# Designing a minibinder against a bacterial mobilization protein

A tryptophan set in a loop between helices was the most distinctive residue of the site. The target was a bacterial mobilization protein, or possibly one domain of it, and the binder was an 84-residue helical miniprotein.

Target sequence: MAKAAERLAKLEEQRARINAEIQRVRAREQQQERKNETRRKVLVGAWMMGKVQSGEWPEQKLIEAMDSYLERDHDRALFGLPPIQPQPQQQPEHVQYSQEVQNGE

Starting binder: SNMTEKEKKLQQAIIYTFILIVMAKNYYDALKEQIKNQKEDMAEDGDPSEDAKKELKNLQETKKKIKKEIEKLEKEYKELKAQA

The two are predicted to dock like this:
Amino acid sequence: MAKAAERLAKLEEQRARINAEIQRVRAREQQQERKNETRRKVLVGAWMMGKVQSGEWPEQKLIEAMDSYLERDHDRALFGLPPIQPQPQQQPEHVQYSQEVQNGE
Amino acid sequence: SNMTEKEKKLQQAIIYTFILIVMAKNYYDALKEQIKNQKEDMAEDGDPSEDAKKELKNLQETKKKIKKEIEKLEKEYKELKAQA
């Protein structure tokens, strides 16, 4: 009776320690994946800003790319592009756009 | 619409400047997080390499430059919108 209860308590304690270790391993893997994602964002950001600074993506080239890419008239209007097809009557678009700009001060 | 060519070019400049701000802010936020990660990694090393120290310094300098660029872009954006 007393030996069985003591053995069960020890096994439950062992299980708790194993579960805690599993959680620590999972947390480390998740942290590493987040760090990898952050480094990818830095590399992509550096690459994109380099193209802007070199003049590879001037204003006109970006506008032309959007002109060829955007198909829906209301999407095109967001970029100051004319509609693809002349329309006899088109109501003004009322697009509610929530813009949150974070300033890292 | 009765937009002149001047007004259309102004609208396009506003949108272009906005896109640059979005790109630059995303890059800035990524740089902040990378600096945090680099500091954590260096703290775990008892003897961080000279390459790791140089990379941290470069990241901090780049973040500072991008912050100033964002401020410049936001000023340009406000000025362009005031003309619209």

Every structure and outcome here was predicted by a model, and none was measured in an experiment. Each design applied edits to the parent sequence, meaning the best binder up to that point.

## 1. A13Y and E40K

The backbone of binder Ala13 hydrogen-bonded to the target's Glu59, while binder Glu40 only grazed the target's Gln31 and Lys35. This variant was predicted to bind far more weakly than the parent sequence, and it could not be placed reliably. Tyrosine may have crowded the interface, or the new lysine may have repelled Lys35.

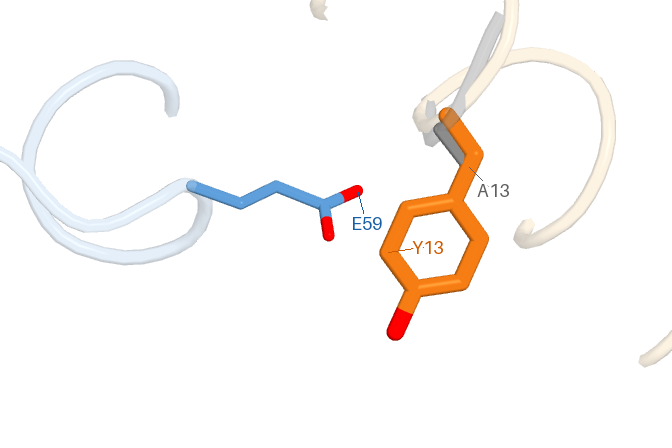
A13Y near the target's Glu59, with the old side chain gray, the new one orange and target residues blue. Here and below, any dashes link polar atoms that lie close in one sampled model; some don't hold up in repeat predictions, and the text doesn't count them.

## 2. Y27T

Binder Tyr27 lay across the target's Val42, Gly45, Ala46 and Met49. After Y27T, the predicted affinity was much lower, and the binder's position was uncertain. Glycine and alanine leave a shallow hollow on a helix, which a ring can cover but a short threonine probably could not.

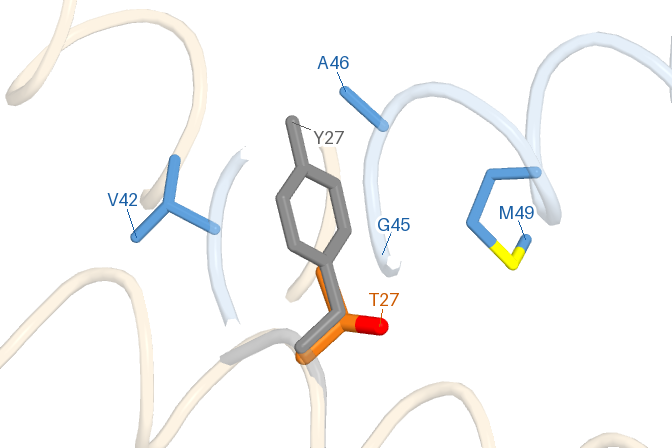
Y27T with the target's Val42, Gly45, Ala46 and Met49.

## 3. K9D and I19V

Binder Lys9 brushed the target's Glu59, and binder Ile19 rested against the target's Leu62 and Phe79. The pair was likely a setback for binding, and no dependable complex emerged. Aspartate could have repelled Glu59, while valine offered the hydrophobic patch one carbon fewer.

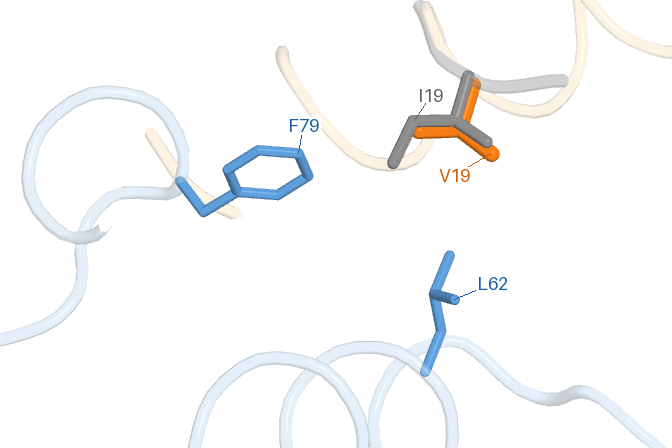
I19V with the target's Leu62 and Phe79.

## 4. I15T, A24R and E74Q

Binder Ile15 touched the target's Phe79, and binder Ala24 the target's Met49. Glu74, on the binder's second helix, had no lasting partner. In the model, this variant bound far less strongly than the parent sequence and found no clear orientation. Putting polar groups at two hydrophobic contacts was a plausible cause, though no edit was isolated.

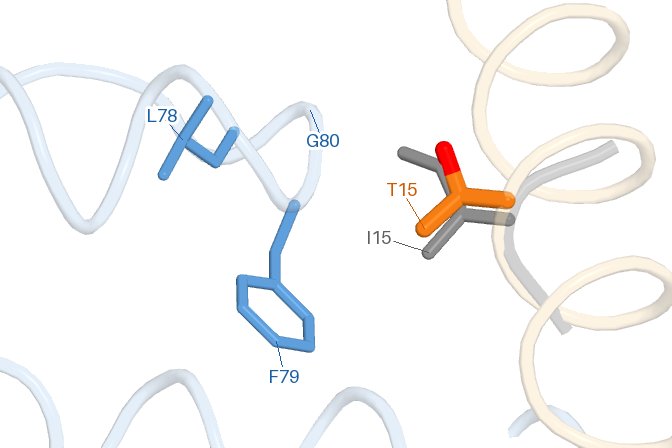
I15T with the target's Leu78, Phe79 and Gly80.

## 5. Y16W, I19V and L31S

Binder Tyr16 hydrogen-bonded to the backbone of the target's Trp57 and leaned on its Pro58, Glu59 and Leu62. Binder Ile19 met the target's Leu62 and Phe79, and binder Leu31 met its Val42. The computed verdict was strongly destabilizing for binding, with no trustworthy arrangement of the chains. Tryptophan's different shape, or the hydrophobic surface lost in the other edits, could have been responsible.

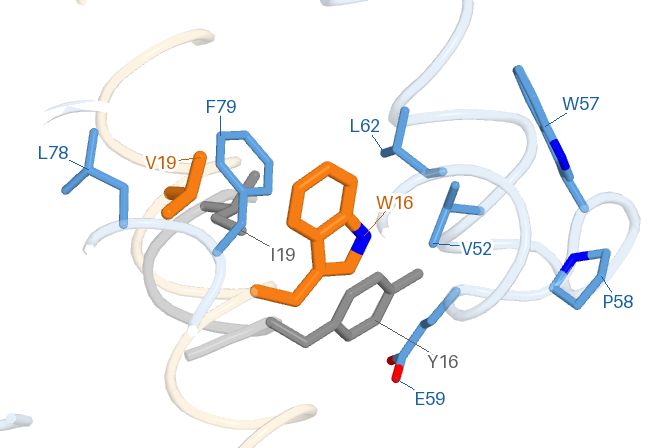
Y16W and I19V with target residues including Trp57, Glu59, Leu62 and Phe79.

## 6. E33P

Binder Glu33 sat against the target's Thr38. Predicted binding found E33P highly unfavorable, and the complex was poorly defined. Proline lacks the amide hydrogen that a helix needs, so it probably distorted the binder's main contact helix.

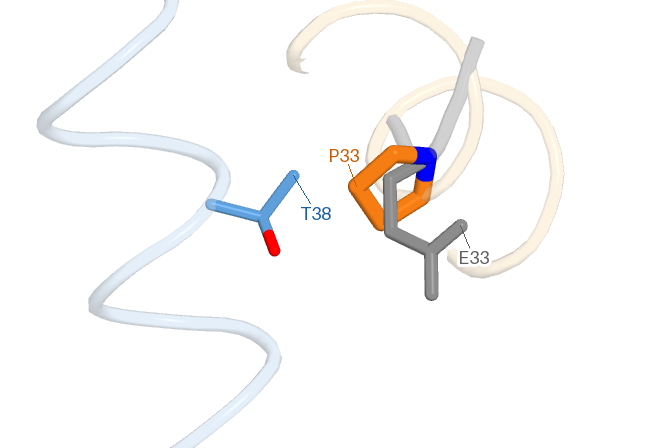
E33P beside the target's Thr38.

## 7. Q12E, Y27F and Q34D

Binder Gln12 contacted the target's Ile63, binder Tyr27 covered the hollow at the target's Gly45, and binder Gln34 touched the target's Val42. The variant was expected to show far weaker binding than the parent sequence, and its placement was unresolved. New negative charges beside hydrophobic residues may have been costly, but this design could not separate them from the lost hydroxyl.

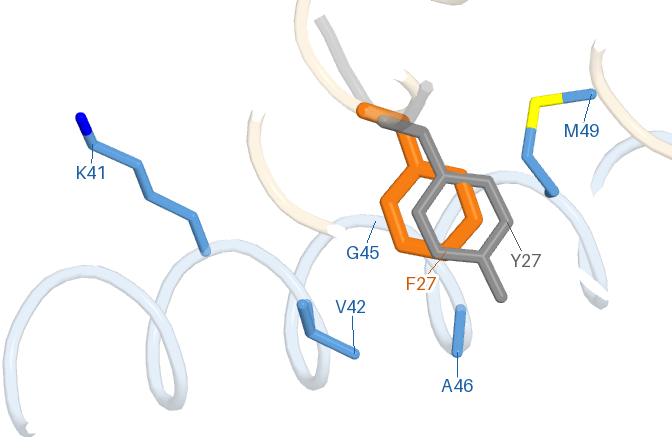
Y27F with the target's Lys41, Val42, Gly45, Ala46 and Met49.

## 8. Y16D

Binder Tyr16 lay along the target's Trp57 loop, reaching Glu59 and Leu62. After Y16D, the modelled affinity fell sharply, and no convincing complex formed. Aspartate removed the ring and put an acid near Glu59, probably trading good packing for repulsion.

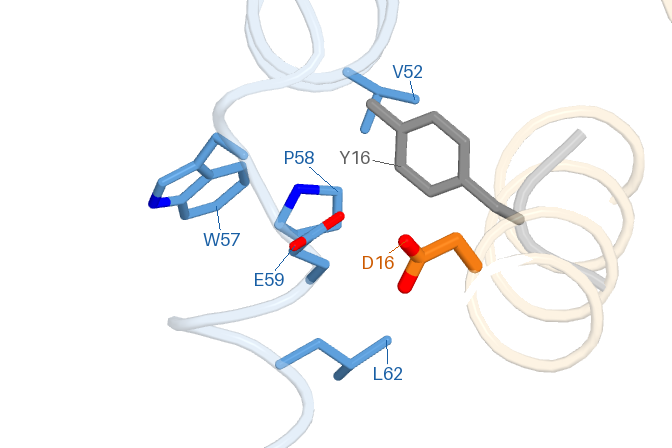
Y16D with the target's Val52, Trp57, Pro58, Glu59 and Leu62.

## 9. M23E

Binder Met23 nestled against the target's Met48 and Trp57. M23E was likely a major setback for binding, and the model could not settle on a docking position. Glutamate has a similar reach to methionine, but burying its charge among nonpolar groups would have meant shedding water without compensation.

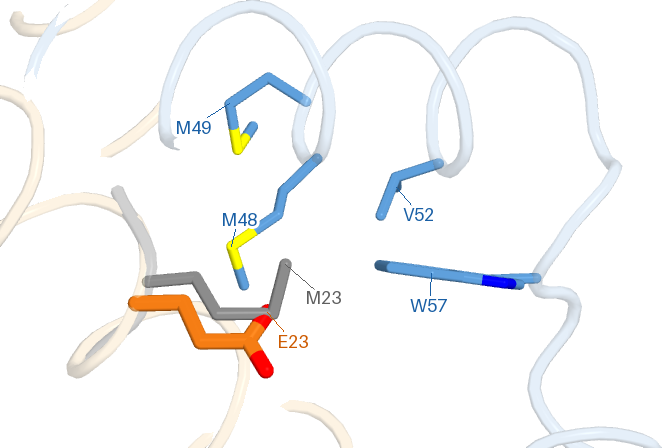
M23E with the target's Met48, Met49, Val52 and Trp57.

## 10. Q12R, F18A and L20V

Binder Gln12 touched the target's Ile63, binder Phe18 had no persistent partner, and binder Leu20 met the target's Val52. This variant was predicted to bind more strongly than the parent sequence, and replaced it.

Arg12 kept the Ile63 contact and formed a salt bridge with the target's Glu59, while binder Ala13 lost its hydrogen bond to that residue. Ala18 grazed the target's Phe79, and Val20 still reached Val52. Charge pairing was an attractive explanation, but removing bulk at 18 or 20 could also have improved the fit.

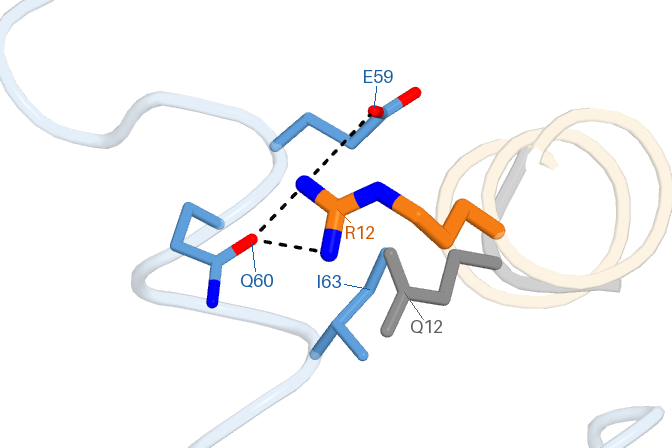
Q12R with the target's Glu59, Gln60 and Ile63.

## 11. A24I

Binder Ala24 faced the target's Met49. The computed verdict on A24I was destabilizing for binding. Ile24 still touched Met49, and binder Tyr16 additionally reached the target's Ile63, so the contacts did not explain the decline. Space may have been tight, which would also fit the earlier design carrying arginine here.

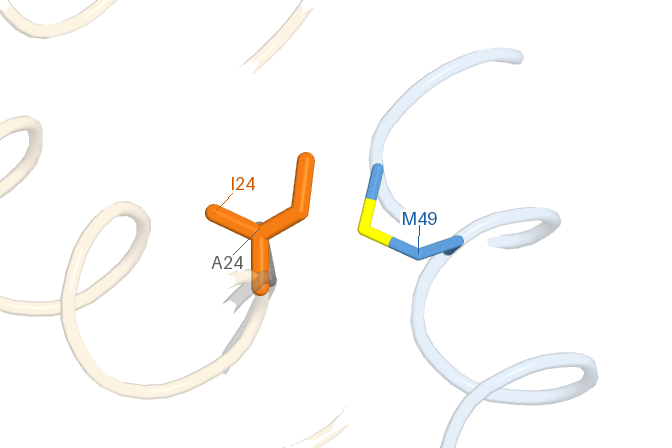
A24I beside the target's Met49.

## 12. I15L and Y16S

In the current parent sequence, Ile15 touched the target's Ile63, Phe79, Gly80 and Leu81, while Tyr16 touched the target's Glu59 and Leu62. The pair was predicted to be unfavorable for binding. Leu15 retained only Phe79, Ser16 retained only Glu59, and binder Arg12 came away from Ile63. Thinner hydrophobic packing was the likely cost, with either edit possibly to blame.

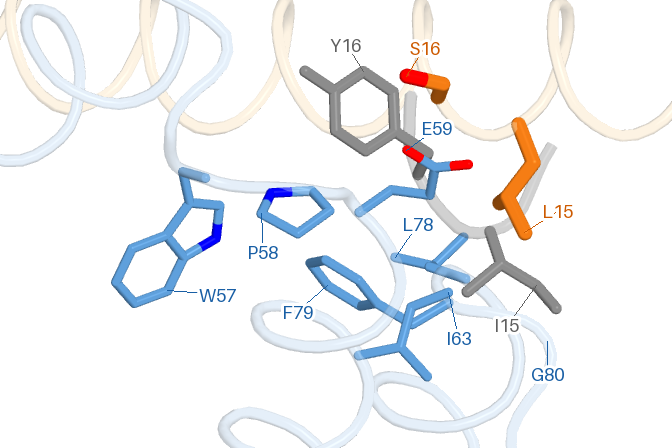
I15L and Y16S with target residues including Trp57, Glu59, Ile63 and Phe79.

## 13. Y27F

Binder Tyr27 still spanned the target's Val42, Gly45, Ala46 and Met49. The Y27F variant was expected to bind about as well as the parent sequence, which was retained. Phe27 kept all those contacts, suggesting that the ring mattered and the hydroxyl did not. This shifted suspicion in design 7 toward the acidic edits, although that design had a different parent sequence.

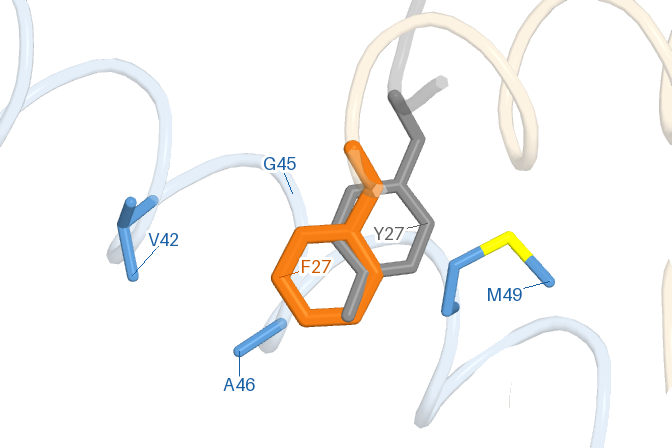
Y27F with the target's Val42, Gly45, Ala46 and Met49.

## 14. I19V and M23G

Binder Ile19 contacted the target's Leu62, Met66 and Phe79, and binder Met23 contacted the target's Met48 and Trp57. After these edits, the predicted affinity was lower. Val19 reached only Leu62, and Gly23 held no lasting contact. Both probably left hydrophobic space unfilled, and glycine may also have loosened the helix. I19V had appeared in several declines, but never alone.

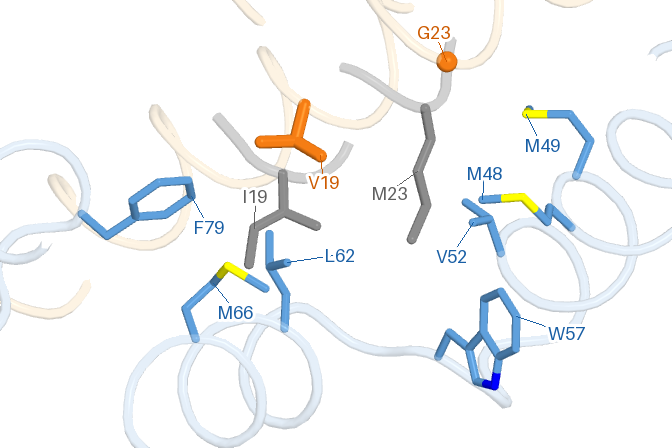
I19V and M23G with target residues including Met48, Trp57, Leu62, Met66 and Phe79.

## 15. I14H and Q34Y

Binder Ile14 had no regular contact with the target, while binder Gln34 lay against the target's Val42. The pair was likely a severe setback for binding, leaving the binder without a reliable position. Tyrosine may have been too bulky beside Val42, or histidine may have disturbed the binder's own packing.

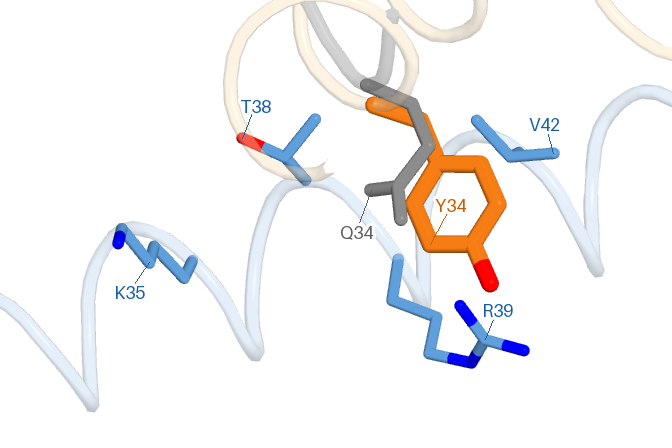
Q34Y with the target's Lys35, Thr38, Arg39 and Val42.

## 16. N26F

Binder Asn26, on the first helix, made no sustained contact with the target. In the model, the N26F variant bound more strongly, and it became the parent sequence. Phe26 settled against the target's Lys41, Val44, Gly45 and Met48. Because the edit came alone, the gain belonged to it. The ring probably covered nonpolar surface that asparagine had left unused, approaching closely where glycine had no side chain.

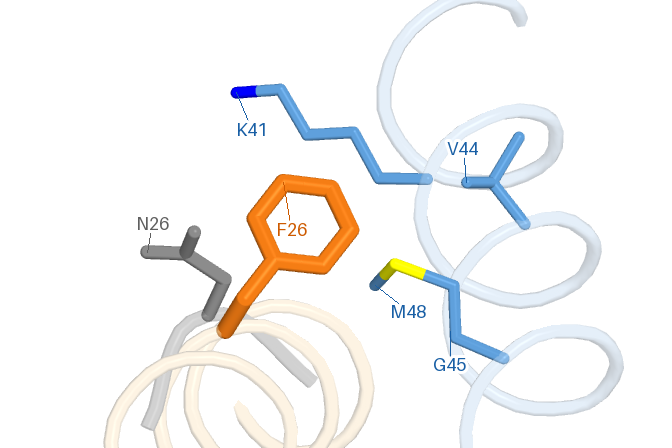
N26F with the target's Lys41, Val44, Gly45 and Met48.

## 17. V22A and E76R

Neither Val22, on the binder's first helix, nor Glu76, on its second, steadily touched the target. The computed verdict was stabilizing for binding, and both edits were kept. The new residues also stayed clear of the target, though binder Ala18 now rested properly against the target's Phe79. Any effect was probably indirect, perhaps through the binder's own packing, and could not be assigned to either edit.

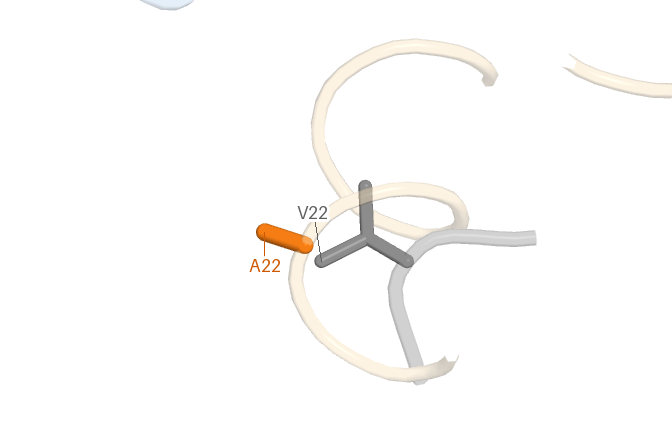
V22A, with no target residue close enough to be drawn.

## What this target wants from a binder

Design 17 was the best overall, carrying Q12R, F18A, L20V, V22A, N26F and E76R. It was predicted to bind far better than the starting binder, with a confidently modelled interface.

Final binder: SNMTEKEKKLQRAIIYTAIVIAMAKFYYDALKEQIKNQKEDMAEDGDPSEDAKKELKNLQETKKKIKKEIEKLEKRYKELKAQA

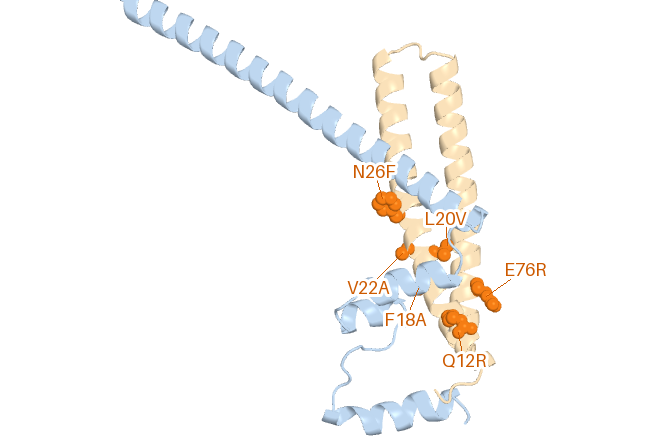
The whole final complex, with the target pale blue, the binder pale orange and side chains that differ from the start as orange spheres.

The predictions favored an unbroken first helix with a closely fitted hydrophobic face. Aromatic rings at binder positions 26 and 27 covered the surface around the target's Gly45, with tyrosine or phenylalanine serving at 27. Binder Met23 and Val20 filled the region of the target's Met48, Val52 and Trp57, while small Ala24 suited the target's Met49. Binder Ile15, Tyr16, Ala18 and Ile19 together covered the patch formed by the target's Leu62, Ile63, Met66 and Phe79.

Charged residues fitted at the ends of this face. Binder Asp41 paired with the target's Lys35, and binder Arg12 lay against the target's Ile63, although its salt bridge to Glu59 was absent from the final model.

The predictions disfavored acids at binder positions 16 and 23, a short polar residue at 27, extra bulk at 24 and proline at 33. Less certainly, since those edits came in groups, they also disfavored shortening the hydrophobic side chains at 15, 19 and 23, or placing aspartate or tyrosine at 34.